# Designing a minibinder against RimM

The target is ribosome maturation factor RimM from Bacillota.

Target sequence: MAGQSRPDLIRIGQVTAPHGVRGAVRVYPTTDFPERFVTLKRVMIDGPDRAVGARFRGFVKNLVILELEGITDRNQAERLRGADLLVPREEVHPLPEGYYYDFDIIGIEVVDPDGRQLGRVVEVDHTSPVHDLYVVETAPGKRYLVPAVRRFVKEIDLETGRMVIDPIPGLLED

Starting binder sequence: GDEELERLLRLMVEAKEELLELRAEGDDDVVYDEERMLRFFYNTYERRQEQNPNPRRRVNVSPEEFRRRFDEKWRRRLRELQ

A model of the two together, with the target as the first chain:
């Protein structure tokens, strides 16, 4: 977990079953923006080496129906059961100012306002109904929860990979 | 909030239009179930509101209000096609 580079490919769904007899598939969305499947035009299957055209075909229960280029019968679709559907990081939906994807936040350096290194973000916790929590690791095995609000998180610069937090007493200590 | 709701409603109108066109073209794999679509988009909206870091801007739109706004937007789209 700690020290891993941020991924270039983002999983947006996983194939669960064939749909029909002409090769369409049912996909379980794994993205925070599952509505993107409506306008999806290309997707990668299990890695960067297999990119195919995709066309939205509707919904069944909580699943998305996609037609995938080159998948033309039920046997071919069946072989895709369990496959990950991926898109390049740069093709994810742009967020409004102040909102960030987990994959952009996990792994970035955490500093104080003077630039002193405090740790790294290792996880984003979404269980609070009020705000997200950044899990900051300051040393091996030492993790602290930082509310993702302006009082504590002063700046996030994804190009330099840095998050500036105000380390008020109690925030990054037992 | 309002911008995200508007975006989702526009996508839902786009989805409806596309699926109906594909079905009219005879695509047997197309599934159009408006209640399922409404549920999918409303659940997406609801999850997005729970993740909103700015609680002052959260808007709690009921499923019934979401449907009314979708129906209104679809009616406008149909008029534009005339």
């Amino acid at each position: 977990m700690a020290g891993q580079s941020r991924p270039d490919l983002i999983r947006i769904g996983q194939v669960t079953a064939p749909h029909g007899v002409r090769g369409a598939v049912r996909v379980y969305p794994t993205t925070d923006f599952p509505e993107r499947f409506v306008t999806l035009k290309r997707v990668m299957i299990d890695g960067p080496d297999r990119a195919v055209g995709a066309r939205f075909r509707g919904f069944v229960k909580n699943l998305v129906i996609l037609e995938l280029e080159g998948i033309t019968d039920r046997n071919q679709a069946e072989r895709l059961r369990g496959a990950d559907l991926l898109v390049p990081r740069e093709e994810v939906h742009p967020l409004p100012e102040g909102y960030y994807y987990d994959f952009d936040i996990i792994g970035i350096e955490v500093v104080d306002p003077d630039g002193r290194q405090l740790g790294r973000v290792v996880e984003v916790d979404h269980t609070s109904p009020v705000h997200d929590l950044y899990v900051v690791e300051t040393a091996p095995g030492k993790r602290y929860l930082v509310p993702a609000v302006r009082r504590f998180v002063k700046e996030i610069d994804l190009e330099t990979g840095r998050m500036v937090i105000d380390p008020i007493p109690g925030l990054l200590e037992d | 909030g309002d911008e995200e709701l508007e975006r989702l409603l526009r996508l839902m109108v786009e989805a409806k239009e596309e699926l109906l066109e594909l079905r009219a073209e005879g695509d047997d794999d197309v599934v159009y179930d408006e209640e399922r679509m409404l549920r999918f988009f409303y659940n997406t909206y609801e999850r997005r509101q729970e993740q909103n870091p700015n609680p002052r801007r959260r808007v709690n739109v009921s499923p019934e209000e979401f449907r009314r706004r979708f129906d209104e937007k679809w009616r406008r789209r149909l008029r534009e096609l005339q």

All structures and changes in binding described here are computed predictions, untested by experiment.

## The binder's helices and loops

Could the binder mutations E14→L + F41→L give a tighter hold on the target?

Result: No, the predicted hold is looser. In helix 2, binder F41 rests against target E35, V38 and F59, whereas leucine reaches only E35. Binder E14 merely grazes target T39, so losing the aromatic ring is the likelier cause, though the mutations are not tested separately.

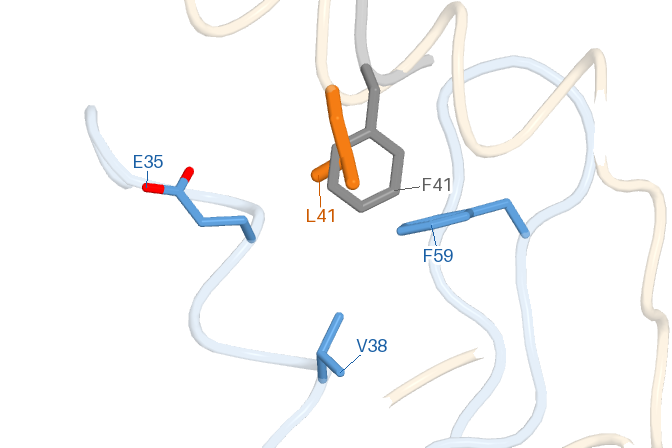
F41→L near target E35, V38 and F59, with the old side chain gray, the new one orange and target residues blue. Here and below, any dashes link polar atoms that lie close in one sampled model; the text follows the consensus of the predictions, so the two can differ.

Is the V31→I mutant better, worse or tied?

Result: Worse, by prediction. Both loop residues form a backbone hydrogen bond with target R57 and touch target I65. Isoleucine adds contact with target H19, while binder N52 stops packing against target Y99. These changes do not clearly explain the decline.

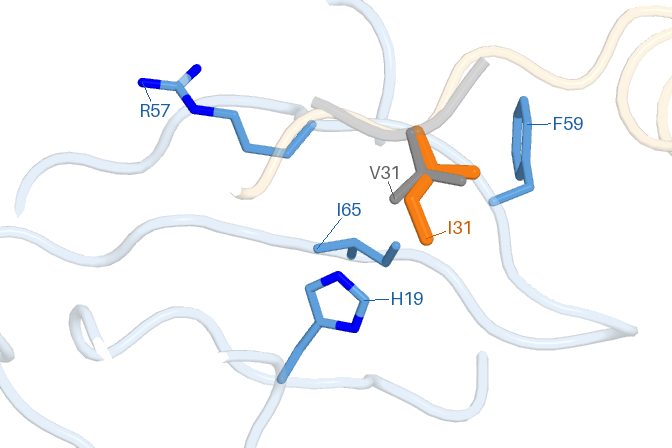
V31→I near target H19, R57, F59 and I65.

How does P53→W affect recognition of the target?

Result: Predicted recognition suffers. Binder P53 sits against target Y99, which tryptophan hardly reaches despite its size. Proline's compact, rigid ring may suit this loop better.

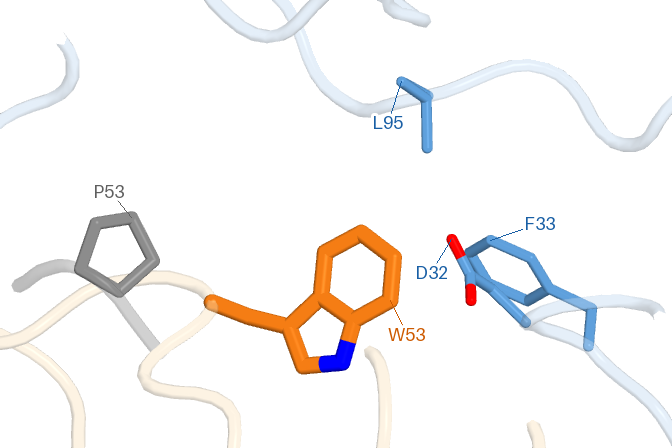
P53→W near target D32, F33 and L95, with the old binder laid onto the new pose.

Could L11→A + T44→D tighten the hold?

Result: No, the predicted hold is far looser. In the parent sequence, L11 meets target E35 and T44 meets target P34; the mutant has no reliable placement. Alanine offers less packing surface, and aspartate puts a charge beside a nonpolar ring, so either could be responsible.

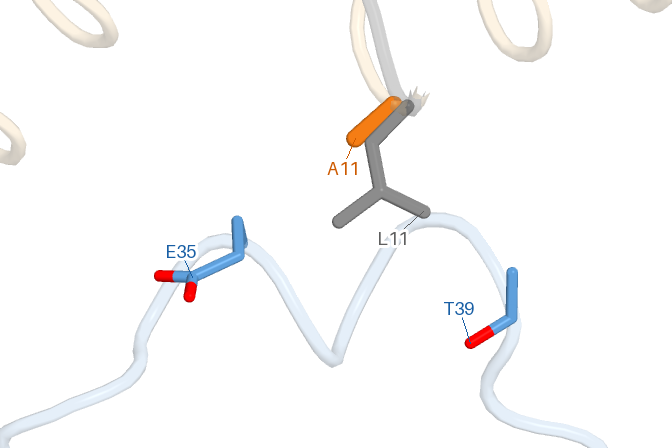
L11→A near target E35 and T39, laid onto the earlier design's pose.

Which tag fits E50→A: better, worse or tie?

Result: A predicted tie, so the parent sequence stays. Binder E50 only brushes target P129, and alanine makes no lasting contact. Binder N52 also loses its hydrogen bond to target Y99, suggesting that this bond contributes little.

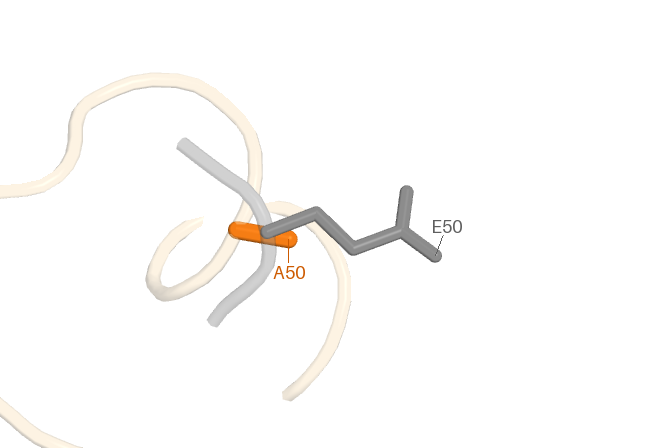
E50→A, with no target residue close enough to draw.

What does L19→R + D29→S do to recognition?

Result: Predicted recognition suffers greatly. In the parent sequence, L19 lies on the target strand at F56, R57 and G58, while D29 touches target A24 and makes a backbone hydrogen bond to target H19. The mutant cannot be placed with confidence. Charged arginine may fit poorly in leucine's place, but serine could share the blame.

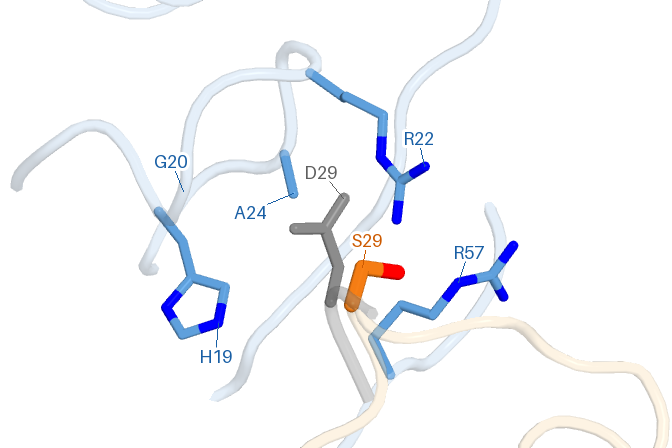
D29→S near target H19, R22 and A24, laid onto the earlier design's pose.

## The target surface around F33 and P34

Could N52→F give the binder a tighter hold?

Result: Yes, the predicted hold is tighter, and this mutant becomes the parent sequence. Asparagine contacts only target Y99, whereas phenylalanine nestles among target F33, L95, P96 and Y99. Covering this hydrophobic patch apparently outweighs losing asparagine's hydrogen bond, along with the packing of binder R36 against target K61 and binder F41 against target E35.

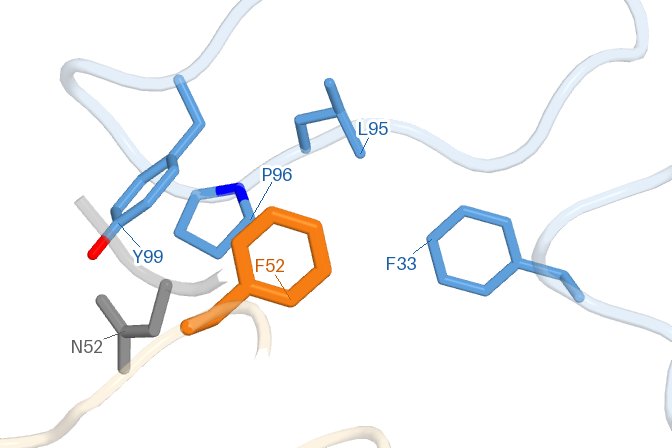
N52→F near target F33, L95, P96 and Y99.

Would you tag F40→N as better, worse or a tie?

Result: Far worse, by prediction. Binder F40 covers target P34, E35 and F59, and with asparagine no dependable bound arrangement emerges. A small polar amide probably cannot replace a broad ring against proline and phenylalanine.

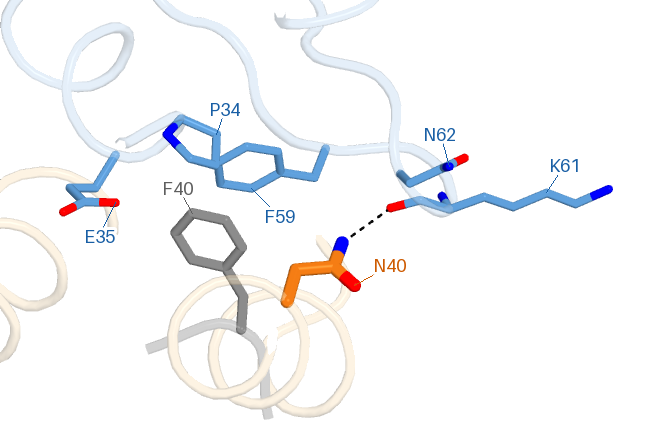
F40→N near target P34, E35 and F59.

How does recognition respond to L19→G + R48→A?

Result: It is predicted to fall sharply, and the mutant's position is uncertain. Glycine removes the side chain lying on the target strand. Alanine removes an arginine that hydrogen-bonds to the backbone of target D32, leans on target F33 and forms a salt bridge with target E35. Either loss could matter.

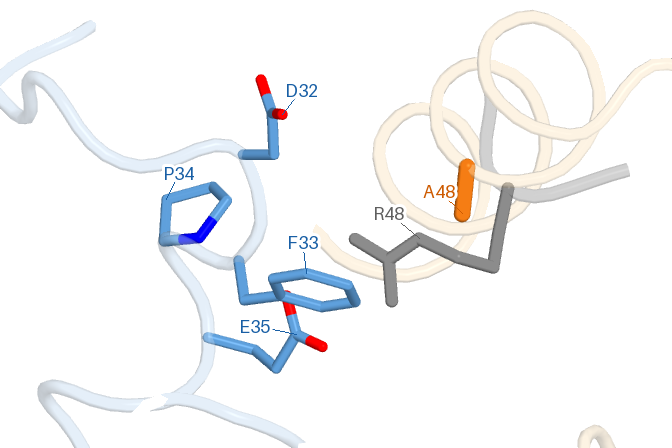
R48→A near target D32, F33 and E35, laid onto the earlier design's pose.

Could R36→E + R48→Q strengthen the hold?

Result: Yes, the modelled hold is tighter, and both mutations join F52 in the parent sequence. Binder R36 only skims target F59 and K61, whereas glutamate hydrogen-bonds to the K61 backbone and may better suit that lysine's positive charge. Binder Q48 keeps arginine's contacts with target D32 and F33, replacing the salt bridge to target E35 with a hydrogen bond. Packing also shifts elsewhere, with binder A15 reaching target F56. Neither mutation can be credited alone.

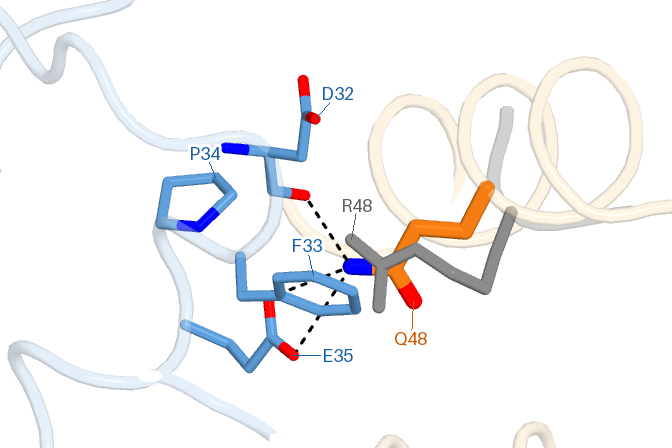
R48→Q near target D32, F33, P34 and E35.

## The target's strands and neighbouring loop

Is A15→G + L19→F better, worse or tied?

Result: The prediction is far worse. Binder A15 fits against target V38 and F56, but glycine scarcely reaches V38. Phenylalanine loses leucine's contacts along the target strand, and binder D29 shifts from target H19 and A24 to R22. Glycine may loosen helix 1, or the ring may be the wrong shape for the site.

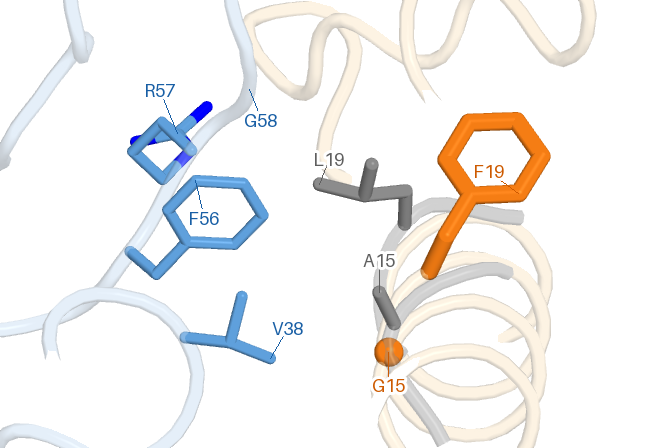
A15→G + L19→F near target V38, F56, R57 and G58.

What is the effect of V31→T + N60→E on recognition?

Result: Predicted recognition is essentially the same, and neither mutation is kept. Threonine, shaped much like valine, preserves the contacts with target R57 and I65. It gains a hydrogen bond to target H19 as binder D29 loses its own, possibly an even trade. Binder position 60 makes no persistent contact either way.

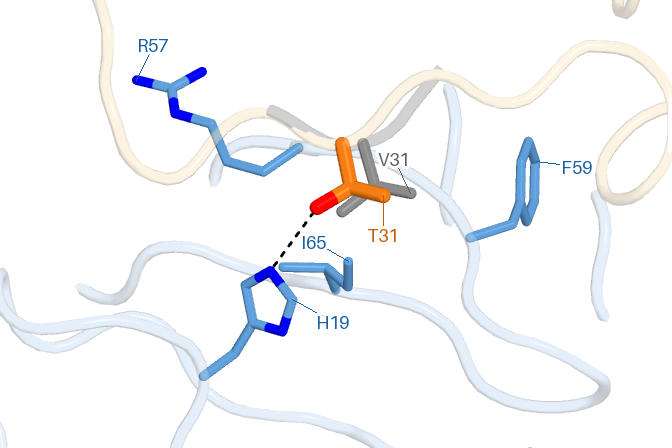
V31→T near target H19, R57, F59 and I65.

Could Y32→F + M37→Y give a firmer hold?

Result: No, the predicted hold stays similar, and the parent sequence stands. Binder position 32 has no stable target contact, and tyrosine at 37 meets target F59 just as methionine does. Elsewhere some packing is lost, including that of binder A15, while binder L11 gains contact with target V38.

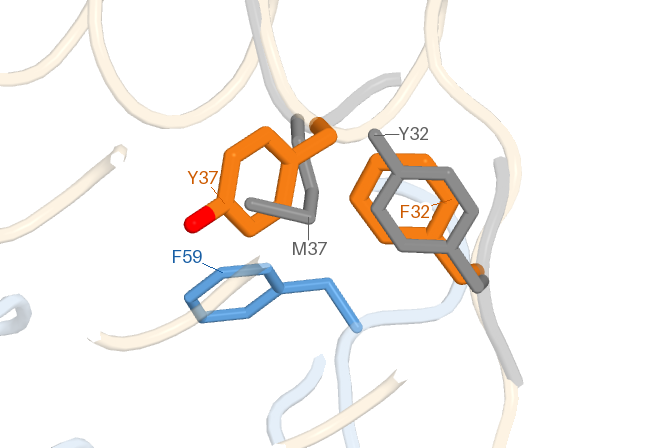
Y32→F + M37→Y, shown with target F59.

Better, worse or tie: where does E14→Q + D29→Y belong?

Result: A computed tie, so neither is carried forward. Binder position 14 still just grazes target T39. Tyrosine at 29 exchanges target H19 and A24 for R22, R57 and E67, hydrogen-bonding to the R22 backbone. The new contacts seem roughly to replace the old.

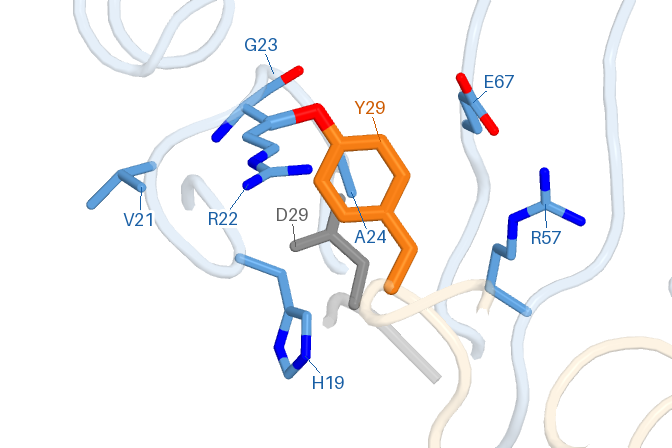
D29→Y near target H19, R22, A24, R57 and E67.

## The target's E35 helix and Y99 loop

How does F41→W + F52→N change recognition?

Result: Predicted recognition suffers greatly. Tryptophan retains target E35 and F59 and adds V38. Asparagine keeps target Y99 but gives up F33, L95 and P96, and binder P53 loses its backbone hydrogen bond to Y99. Given the earlier N52→F result, uncovering this patch probably hurts, though tryptophan's bulk may contribute.

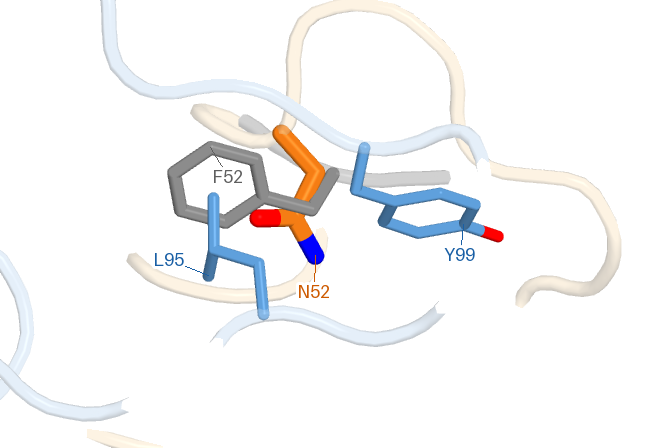
F52→N near target L95 and Y99, with the old binder laid onto the new pose.

Could L11→F give a tighter hold?

Result: No, the predicted hold stays similar, and leucine remains. Phenylalanine extends the contact from target E35 to V38 and T39, but touching more of this helix brings no evident benefit.

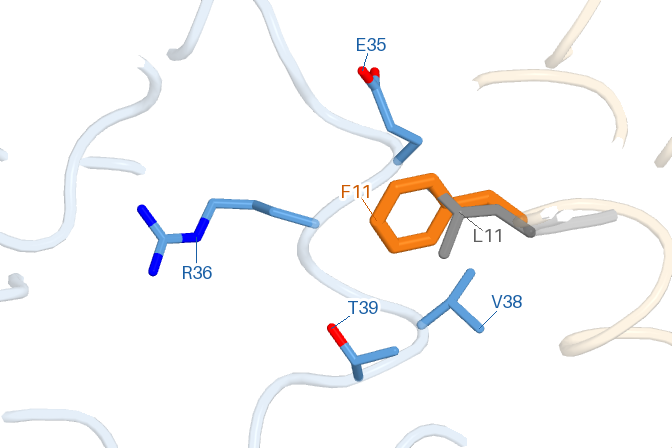
L11→F near target E35, V38 and T39.

## The whole interface

The best design carries R36→E + R48→Q + N52→F. It is predicted to bind far better than the starting binder, with a confidently modelled interface.

Final binder sequence: GDEELERLLRLMVEAKEELLELRAEGDDDVVYDEEEMLRFFYNTYERQQEQFPNPRRRVNVSPEEFRRRFDEKWRRRLRELQ

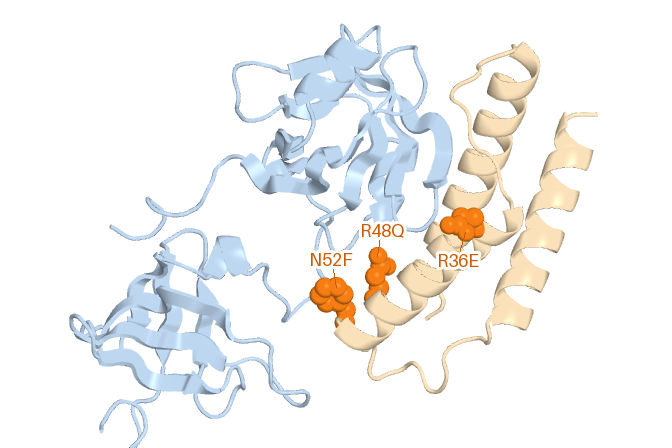
The final complex, with the target pale blue, the binder pale orange and side chains that differ from the start as orange spheres.

So what does RimM want from a binder? The predictions most clearly favor phenylalanine at binder position 52, against target F33, L95, P96 and Y99, and at 40, against target P34 and F59. They also favor proline at binder position 53 and a valine-sized residue at 31, whose backbone pairs with target R57.

Evidence from paired mutations is less direct. In the binder, it supports A15 and L19 against the target's helix and strand, F41 beside target F59, and E36 together with Q48, both hydrogen-bonding to the target backbone. Binder positions 11 and 37 appear to accept aromatic rings, while 32, 50 and 60 tolerate the changes tried.

In the binder, the predictions argue against asparagine at 40 or 52, extra bulk at 31 or 53 and, more tentatively, glycine in helix 1, arginine at 19 or aspartate at 44. They favor side chains that match the local shape and chemistry, since added contact alone does not reliably help.